The surface that the binder covers on Msm_0894, a UPF0146 protein from Methanobrevibacter, consists of strands bordered by loops and short helical stretches. It is rich in charged side chains, with aliphatic residues set among them. The binder is a nanobody of 112 residues, numbered sequentially along the chain rather than by an antibody convention. All structures here are models, and all effects on binding are computed estimates that no experiment has tested.

Target sequence: MWDDFAEFILTQATENPTRIVEIAVGKFDGVYQYLKRNENIEIIKTDILPNDDEVIKDDITNPNLELYENADIIYSIRPPSELQPHIERLSRKVDGTFIIKPLCNEDLNISSHKVKLKNYKKASFYIL

Starting nanobody sequence: EVQLVESGGGLVQAGGSLRLSCVASGITVSKAILAWYRQPPGNERDWVATILRDNIIYADSVKGRFTVSRDNAKNTLYLQMNSLEPEDTATYYCWDERNSIWGQGTLVTVSS

This is the structural model for those sequences.
Amino acid sequence: MWDDFAEFILTQATENPTRIVEIAVGKFDGVYQYLKRNENIEIIKTDILPNDDEVIKDDITNPNLELYENADIIYSIRPPSELQPHIERLSRKVDGTFIIKPLCNEDLNISSHKVKLKNYKKASFYIL
Amino acid sequence: EVQLVESGGGLVQAGGSLRLSCVASGITVSKAILAWYRQPPGNERDWVATILRDNIIYADSVKGRFTVSRDNAKNTLYLQMNSLEPEDTATYYCWDERNSIWGQGTLVTVSS
């Protein structure tokens, strides 16, 4: 499942280099580590209350847009429901491809008509 | 082996300026994702700025006062700090995102 999700992101990494941001970073970093091994990938991590020193602190409800405006892909794994509308608002302000993998088969707390469910091998996620 | 060595820290009066250096080996600074972080005494490390190729992103608290640059010939990342405030007192660290490597840090003390 997680390898499939990371592999899907790699299929979207068509720029040289491809810039990626992970938002709402939890304890699990398997996808980040998988992506980071690729020389063509430039990836950073942001969170409103980071647990690790190397995560960039950023409040997605009032974001530093400079972190995101040049990213090709922005993704979030299991973002808290209360942050999901703010991720959608950010997706309207910047041009990157937004991907959200929620907890299990949970519906997103987002009322946008452009949100599409995607299945890739064993992974299910939303593209905004 | 990747190594980052910070220098240039010291004591400076409020309103003053200081330039920090981060000399890299084992990576090419022009191709790396590098960052400055700082750790105030008794506190967690805080993000200061990140450089990705031609793009430099600053924390709001330092924007307009701090400038990141690099010298590719010397393989060195710089942090120019102007209009320093006592709240800028911290140990400053260089970070390489790809290899997850920290430097040893350099202490900056801003006196009032």

In the starting model, Ile33 of the binder's CDR1 and Arg53 of CDR2 meet the target's Glu42. Framework Trp47 and CDR2 Ile57 pack around the target's Leu67, while CDR3 reaches the target's Tyr32, Lys36 and Glu54. Each trial makes substitutions in the incumbent, the best design so far, and is compared with it.

Trial 1 introduces Y58K and W95H, and predicted affinity is much lower. In the incumbent, the backbone of CDR2 Tyr58 hydrogen-bonds to the target's Asn64, and CDR3 Trp95 lies against the target's Glu54. Histidine offers less packing surface than tryptophan, but the variant has no reliable binding pose, so neither substitution can be singled out.

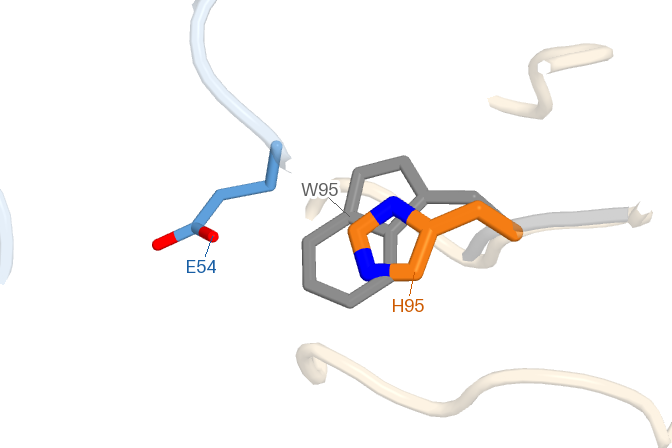
W95H beside the target's Glu54, with the variant laid onto the earlier design's pose; in the close-ups, old side chains are gray, new ones orange and target residues blue. Each close-up shows one of several predicted models, with close polar atoms joined by dashes; some don't hold up in repeat predictions, and the text doesn't count them.

Trial 2 pairs T50D with R53V, both in CDR2, and is strongly disfavored by the calculation. Thr50 only grazes the target's Ile56, whereas Arg53 packs against the target's Pro17 and forms a salt bridge with Glu42. The variant cannot be placed with confidence. Putting a charge beside a hydrophobic residue and removing an ion pair could each contribute.

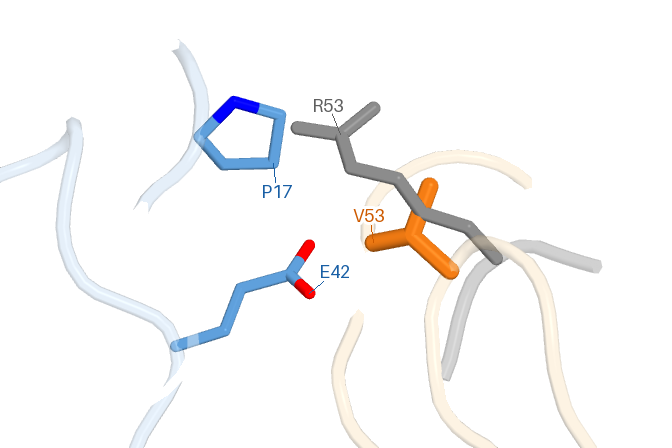
R53V near the target's Pro17 and Glu42, with the variant superposed on the earlier design's pose.

In trial 3, L52F and R98Q have a large negative predicted effect. CDR2 Leu52 lightly touches the target's Arg19, Glu42 and Ile44, and CDR3 Arg98 donates hydrogen bonds to the target backbone at Lys36, Asn38 and Ile41. Glutamine is shorter and neutral, and phenylalanine bulkier than leucine, but no dependable pose shows which difference matters.

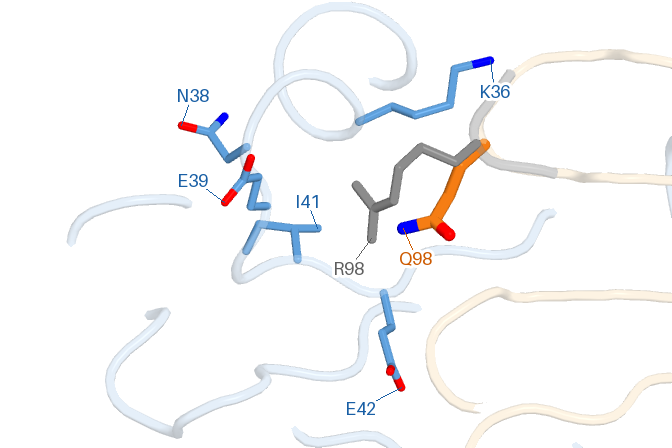
R98Q near the target's Lys36, Asn38 and Ile41, with the variant laid onto the earlier design's pose.

Trial 4 combines I33F and I57T, which are predicted to destabilize the complex severely. The binder's Ile33 rests on the target's Glu42, and its Ile57 on Glu66 and Leu67. One position gains a rigid ring while the other loses hydrophobic surface. Either might spoil the fit, although the variant's placement is too uncertain to tell.

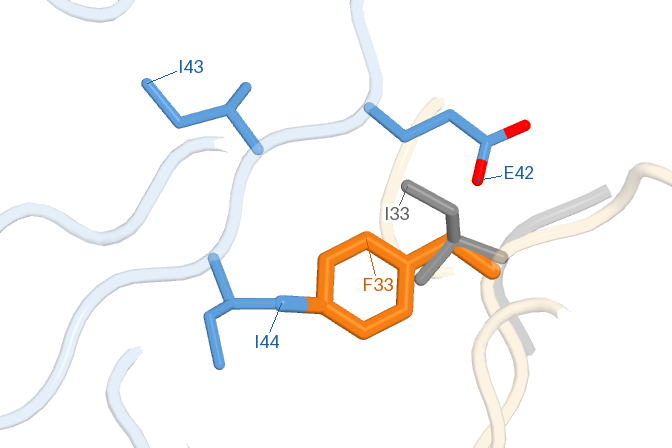
I33F with the target's Glu42, Ile43 and Ile44.

With T50V and N55L in trial 5, the modelled interface improves. Val50 packs on the target's Ile56, which threonine hardly reached. In CDR2, Asn55 only brushed the target's Glu66 and Asn70, whereas Leu55 lies against Arg19 and Asn70. Nonpolar side chains plausibly make fuller use of both sites, though the credit is shared. The binder's Trp47 and Arg53 also gain hydrogen bonds involving backbone, its Tyr37 shifts from the target's Glu54 to Asp53, and its Arg98 releases Asn38. This variant becomes the incumbent.

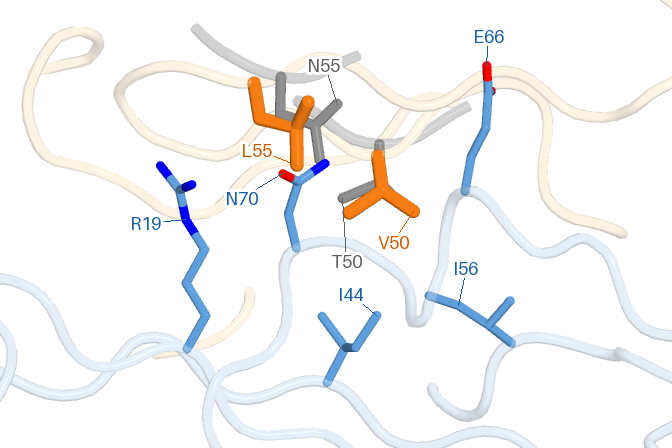
N55L and T50V with the target's Arg19, Ile56 and Asn70.

Trial 6 makes I33H and L52A, and predicted affinity falls sharply. His33 keeps the packing on the target's Glu42 and adds Ile43. Ala52 gives up leucine's contact with Glu42, making a backbone hydrogen bond to the target's Arg19 instead. Elsewhere, the binder's Arg53 loses its backbone bond to Glu42, and its Glu97 loses a salt bridge with Lys36. Thinner packing over the strand may be responsible, but histidine's part cannot be separated.

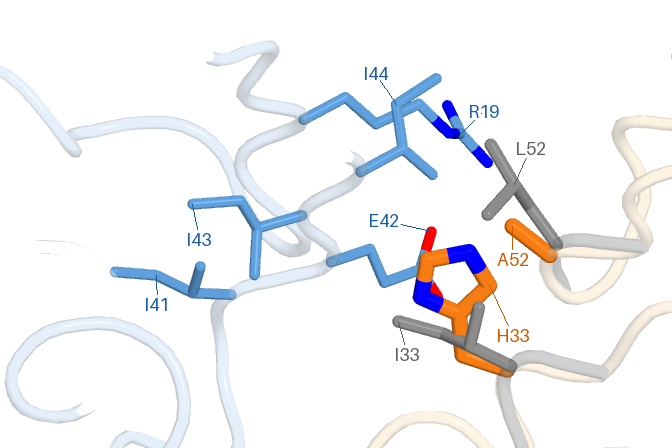
I33H and L52A with the target's Arg19, Glu42 and Ile43.

For R53N and I57H in trial 7, the predicted effect is strongly negative. The incumbent's Arg53 holds the target's Glu42 by a salt bridge and a backbone hydrogen bond, and its Ile57 covers Glu66 and Leu67. Asparagine cannot form an ion pair, and histidine is a more polar neighbour for leucine. These explanations remain conjecture, since the variant finds no trustworthy pose.

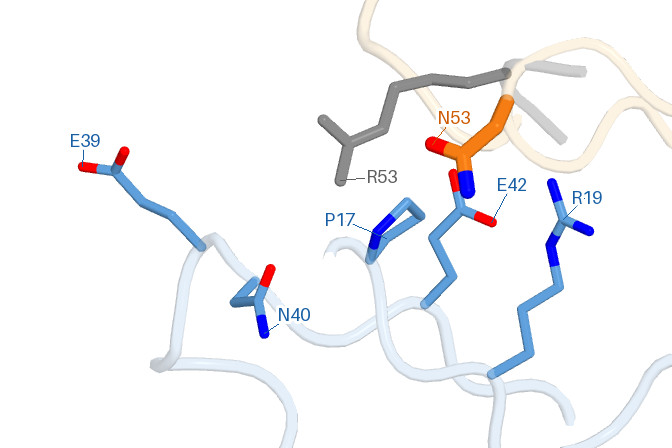
R53N near the target's Pro17, Arg19 and Glu42, with the variant superposed on the earlier design's pose.

Trial 8 brings L52R and E97D, and the calculation disfavors them heavily. Leu52 packs on the target's Glu42, while CDR3 Glu97 hydrogen-bonds to the target's Tyr32 and pairs with Lys36. An arginine at 52 might attract Glu42 but would also lie near the target's Arg19, and aspartate shortens the reach of the acid. No convincing placement emerges to test either idea.

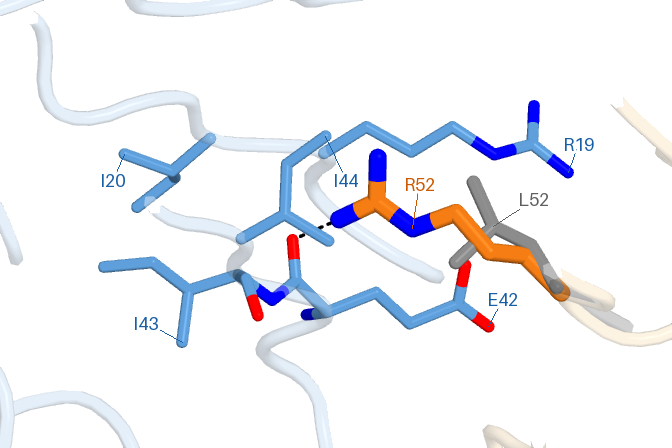
L52R with the target's Arg19, Glu42 and Ile44.

R53S and R98E, in trial 9, give a lower predicted affinity. Ser53 retains the backbone bond to the target's Glu42 and replaces the salt bridge with a hydrogen bond. Glu98 cannot donate to the target's backbone carbonyls at Lys36 and Ile41 as arginine does, and makes only marginal contact with Lys36. Removing positive charge from a binder facing so many acidic residues may add to the cost.

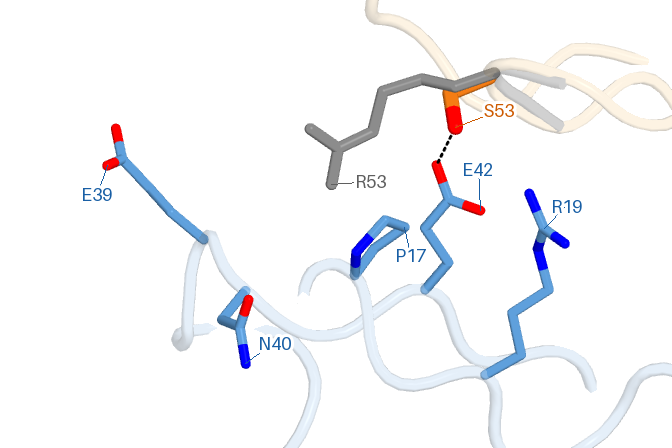
R53S with the target's Pro17, Arg19 and Glu42.

In trial 10, R98K and S100D cause the modelled interface to deteriorate greatly. Lys98 keeps the charge but loses the hydrogen bonds to the target backbone, merely skimming Lys36 and Glu39. CDR3 Ser100 had hydrogen-bonded to the target's Glu54, and aspartate now puts a like charge beside it. The binder's Trp95 also loses a hydrogen bond to Glu54. Repulsion is a likely contributor, although it is not tested alone.

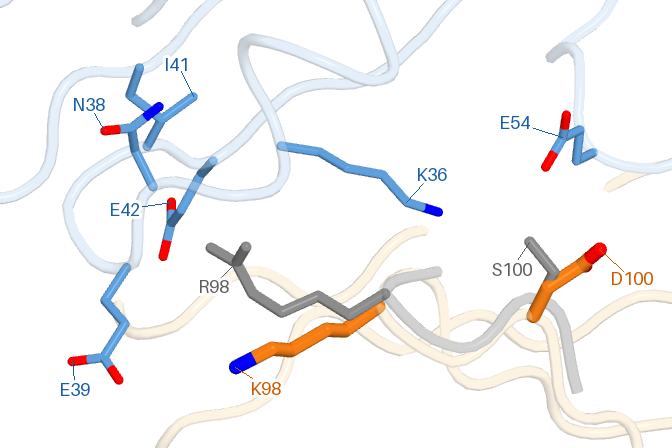
R98K and S100D with the target's Lys36, Glu39, Ile41 and Glu54.

Trial 11 introduces I33F and I57F, and predicted affinity is far lower. Rings replace the isoleucines that pack on the target's Glu42 and on Glu66 and Leu67, leaving no credible pose. Both variants with Phe33 behave this way, which suggests crowding there, but both also alter position 57.

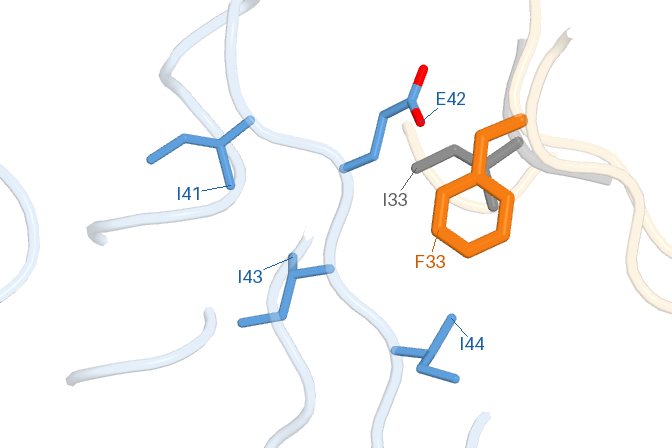
I33F with the target's Ile41, Glu42, Ile43 and Ile44.

Trial 12 makes I33L and E97L, which are predicted to stabilize the complex. Leu33 packs on the target's Glu42 as isoleucine did. Leu97 gives up glutamate's bonds to the target's Tyr32 and Lys36, and only lightly touches those residues and Ile44. The binder's Arg53 and Trp95 lose hydrogen bonds too, so the contacts do not explain the gain. Possibly the acid costs more to desolvate than its bonds repay. Both substitutions pass into the new incumbent.

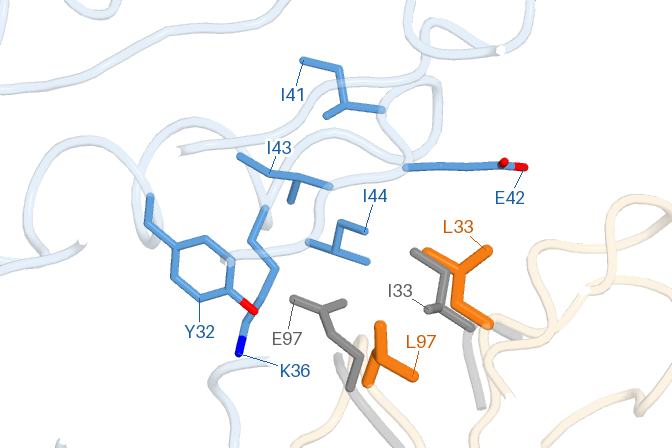
E97L and I33L with the target's Tyr32, Lys36, Glu42 and Ile44.

In trial 13, I57F and R98K are predicted to destabilize the complex substantially. Phe57 still packs on the target's Glu66 and Leu67, and this time Lys98 bonds to the target backbone at Lys36, Asn38 and Ile41. No lost contact accounts for the result, a reminder that keeping the same partners does not guarantee an equally good fit.

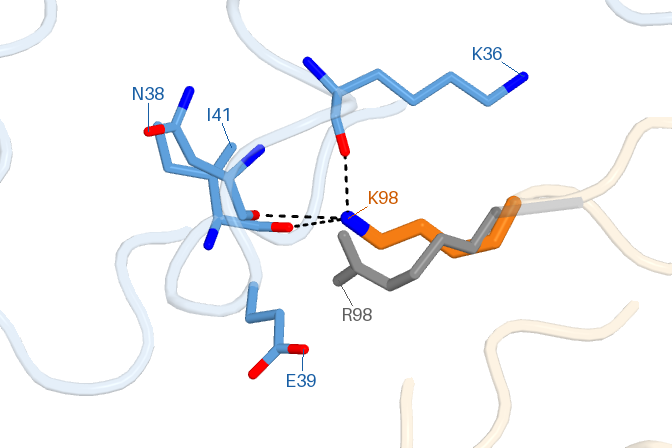
R98K with the target's Lys36, Asn38 and Ile41.

Trial 14 joins I57F with L97F, and the predicted effect is negative. Phe57 again keeps isoleucine's partners. Phe97 reaches further than leucine, packing on the target's Ile44 and Ile56 and bonding through its backbone to Lys36. The binder's Tyr37 gains a hydrogen bond to the target's Glu54 backbone, while its Asp60 loses one to Asn64. Phe57 recurs in unfavorable variants and may offset the added packing, but it is never isolated.

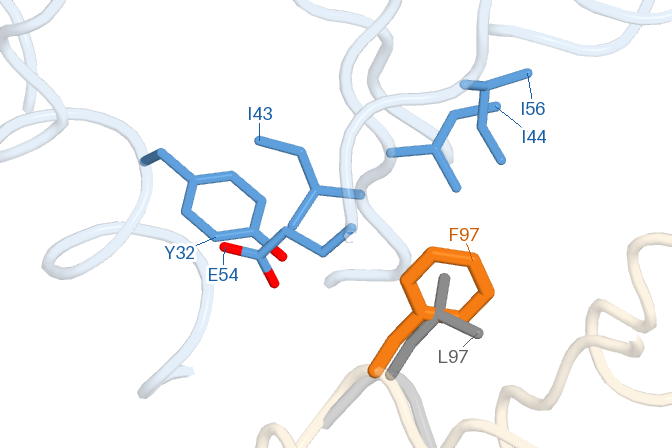
L97F with the target's Tyr32, Ile44 and Ile56.

With R53Y and I57L in trial 15, the modelled interface deteriorates markedly. Tyr53 makes a backbone hydrogen bond to the target's Glu42 but lacks arginine's salt bridge and packing. Leu57 stays on the target's Leu67 and lets go of Glu66, and the binder's Trp47 no longer packs on Lys57. Both the lost charge and the altered branching could matter.

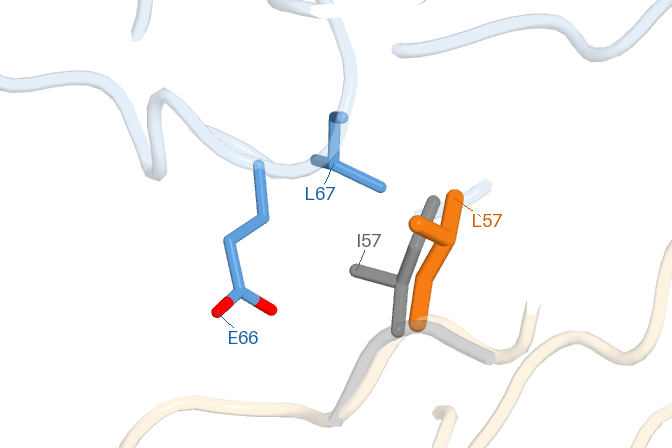
I57L with the target's Glu66 and Leu67.

Trial 16 pairs L55I with R98V and is disfavored by the calculation. Ile55 preserves leucine's contacts with the target's Arg19 and Asn70. Val98 has no side-chain donor for the target backbone and scarcely reaches Lys36. Position 98 shows the more visible loss, though the branching of isoleucine may also carry a cost.

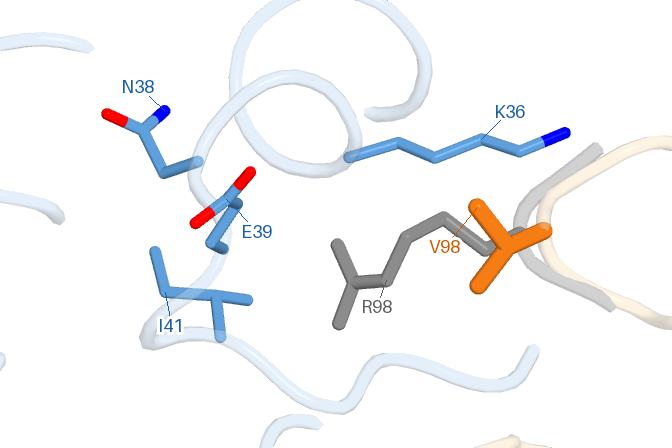
R98V with the target's Lys36, Asn38 and Ile41.

For L55V and R98P in trial 17, predicted affinity is essentially unchanged. Val55 keeps the target's Asn70 but loses Arg19. Pro98 forfeits arginine's side-chain bonds, yet its backbone hydrogen-bonds to the target's Lys36. The binder's Leu33 moves from Glu42 to Ile44, and its Arg53 gains bonds to Glu39 and Glu42, while its Asp60 and Trp95 lose contacts. Such rearrangement, perhaps with a stiffer CDR3, may compensate, so Arg98 appears replaceable in this setting. The incumbent is retained.

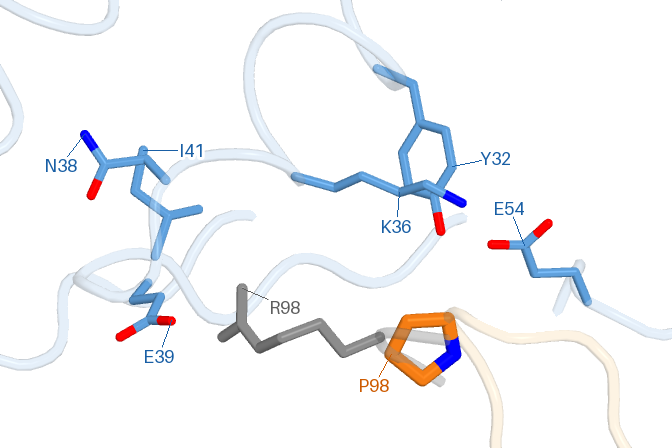
R98P with the target's Lys36, Asn38 and Ile41.

Trial 18 introduces L52M and L55Y, and predicted affinity is higher. The incumbent's Leu52 makes a backbone hydrogen bond to the target's Arg19, whereas Met52 packs across Glu42 and Ile44. Tyr55 keeps the contacts with Arg19 and Asn70 but presents a broader face. The binder's Arg53 regains Pro17 and its backbone bond to Glu42, and its Tyr37 bonds to the Glu54 backbone, although its Trp102 leaves the target's Asp53. A flexible chain on the strand and a ring against arginine are both plausible gains, and the pair is carried forward.

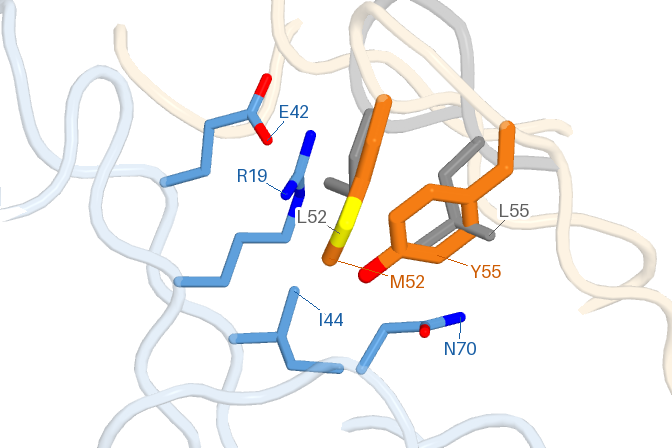
L52M and L55Y with the target's Arg19, Glu42, Ile44 and Asn70.

This variant is the best design overall. It carries I33L, T50V, L52M, N55Y and E97L, has a confidently modelled interface, and is far ahead of the starting design in predicted affinity.

Final nanobody sequence: EVQLVESGGGLVQAGGSLRLSCVASGITVSKALLAWYRQPPGNERDWVAVIMRDYIIYADSVKGRFTVSRDNAKNTLYLQMNSLEPEDTATYYCWDLRNSIWGQGTLVTVSS

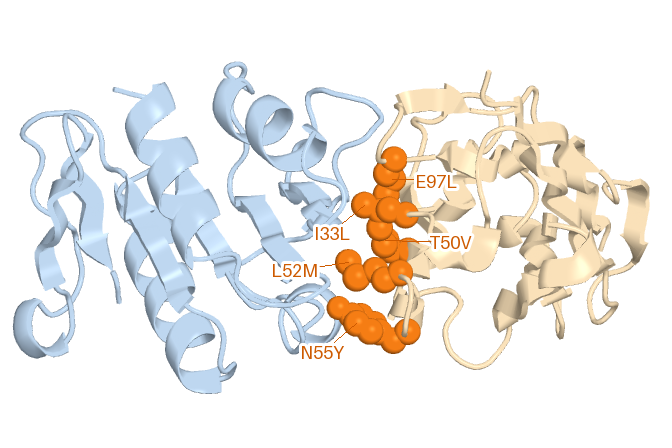
The whole final complex, with the target pale blue, the binder pale orange and the side chains that differ from the start as orange spheres.

The predictions favor a binder that covers this target with closely fitted, largely nonpolar side chains. On the binder, these are Leu33 and Met52 over the target's Glu42, with Met52 extending to Ile44, Val50 and Trp47 on Ile56, Ile57 on Glu66 and Leu67, and Tyr55 against Arg19 and Asn70. Leucine at 97 accompanies a gain despite making little contact.

Polar interactions complete the modelled interface. The binder's Arg45, Asp54 and Lys63 pair with the target's Asp53, Arg19 and Glu66, respectively, and its Tyr37, Trp95 and Ser100 gather around Glu54. The calculations support keeping Arg53 beside the target's Pro17 and Glu42, although its salt bridge is absent from the final model. They also support Arg98 as a donor to the target backbone from Lys36 to Ile41, with proline tolerated in one pairing.

The predictions argue against rings at binder position 33, against alanine, phenylalanine or arginine at 52, against acids at 50, 98 or 100, and against replacing Arg53 or Ile57. Because every substitution is made with a partner, each of these preferences is an inference from pairs.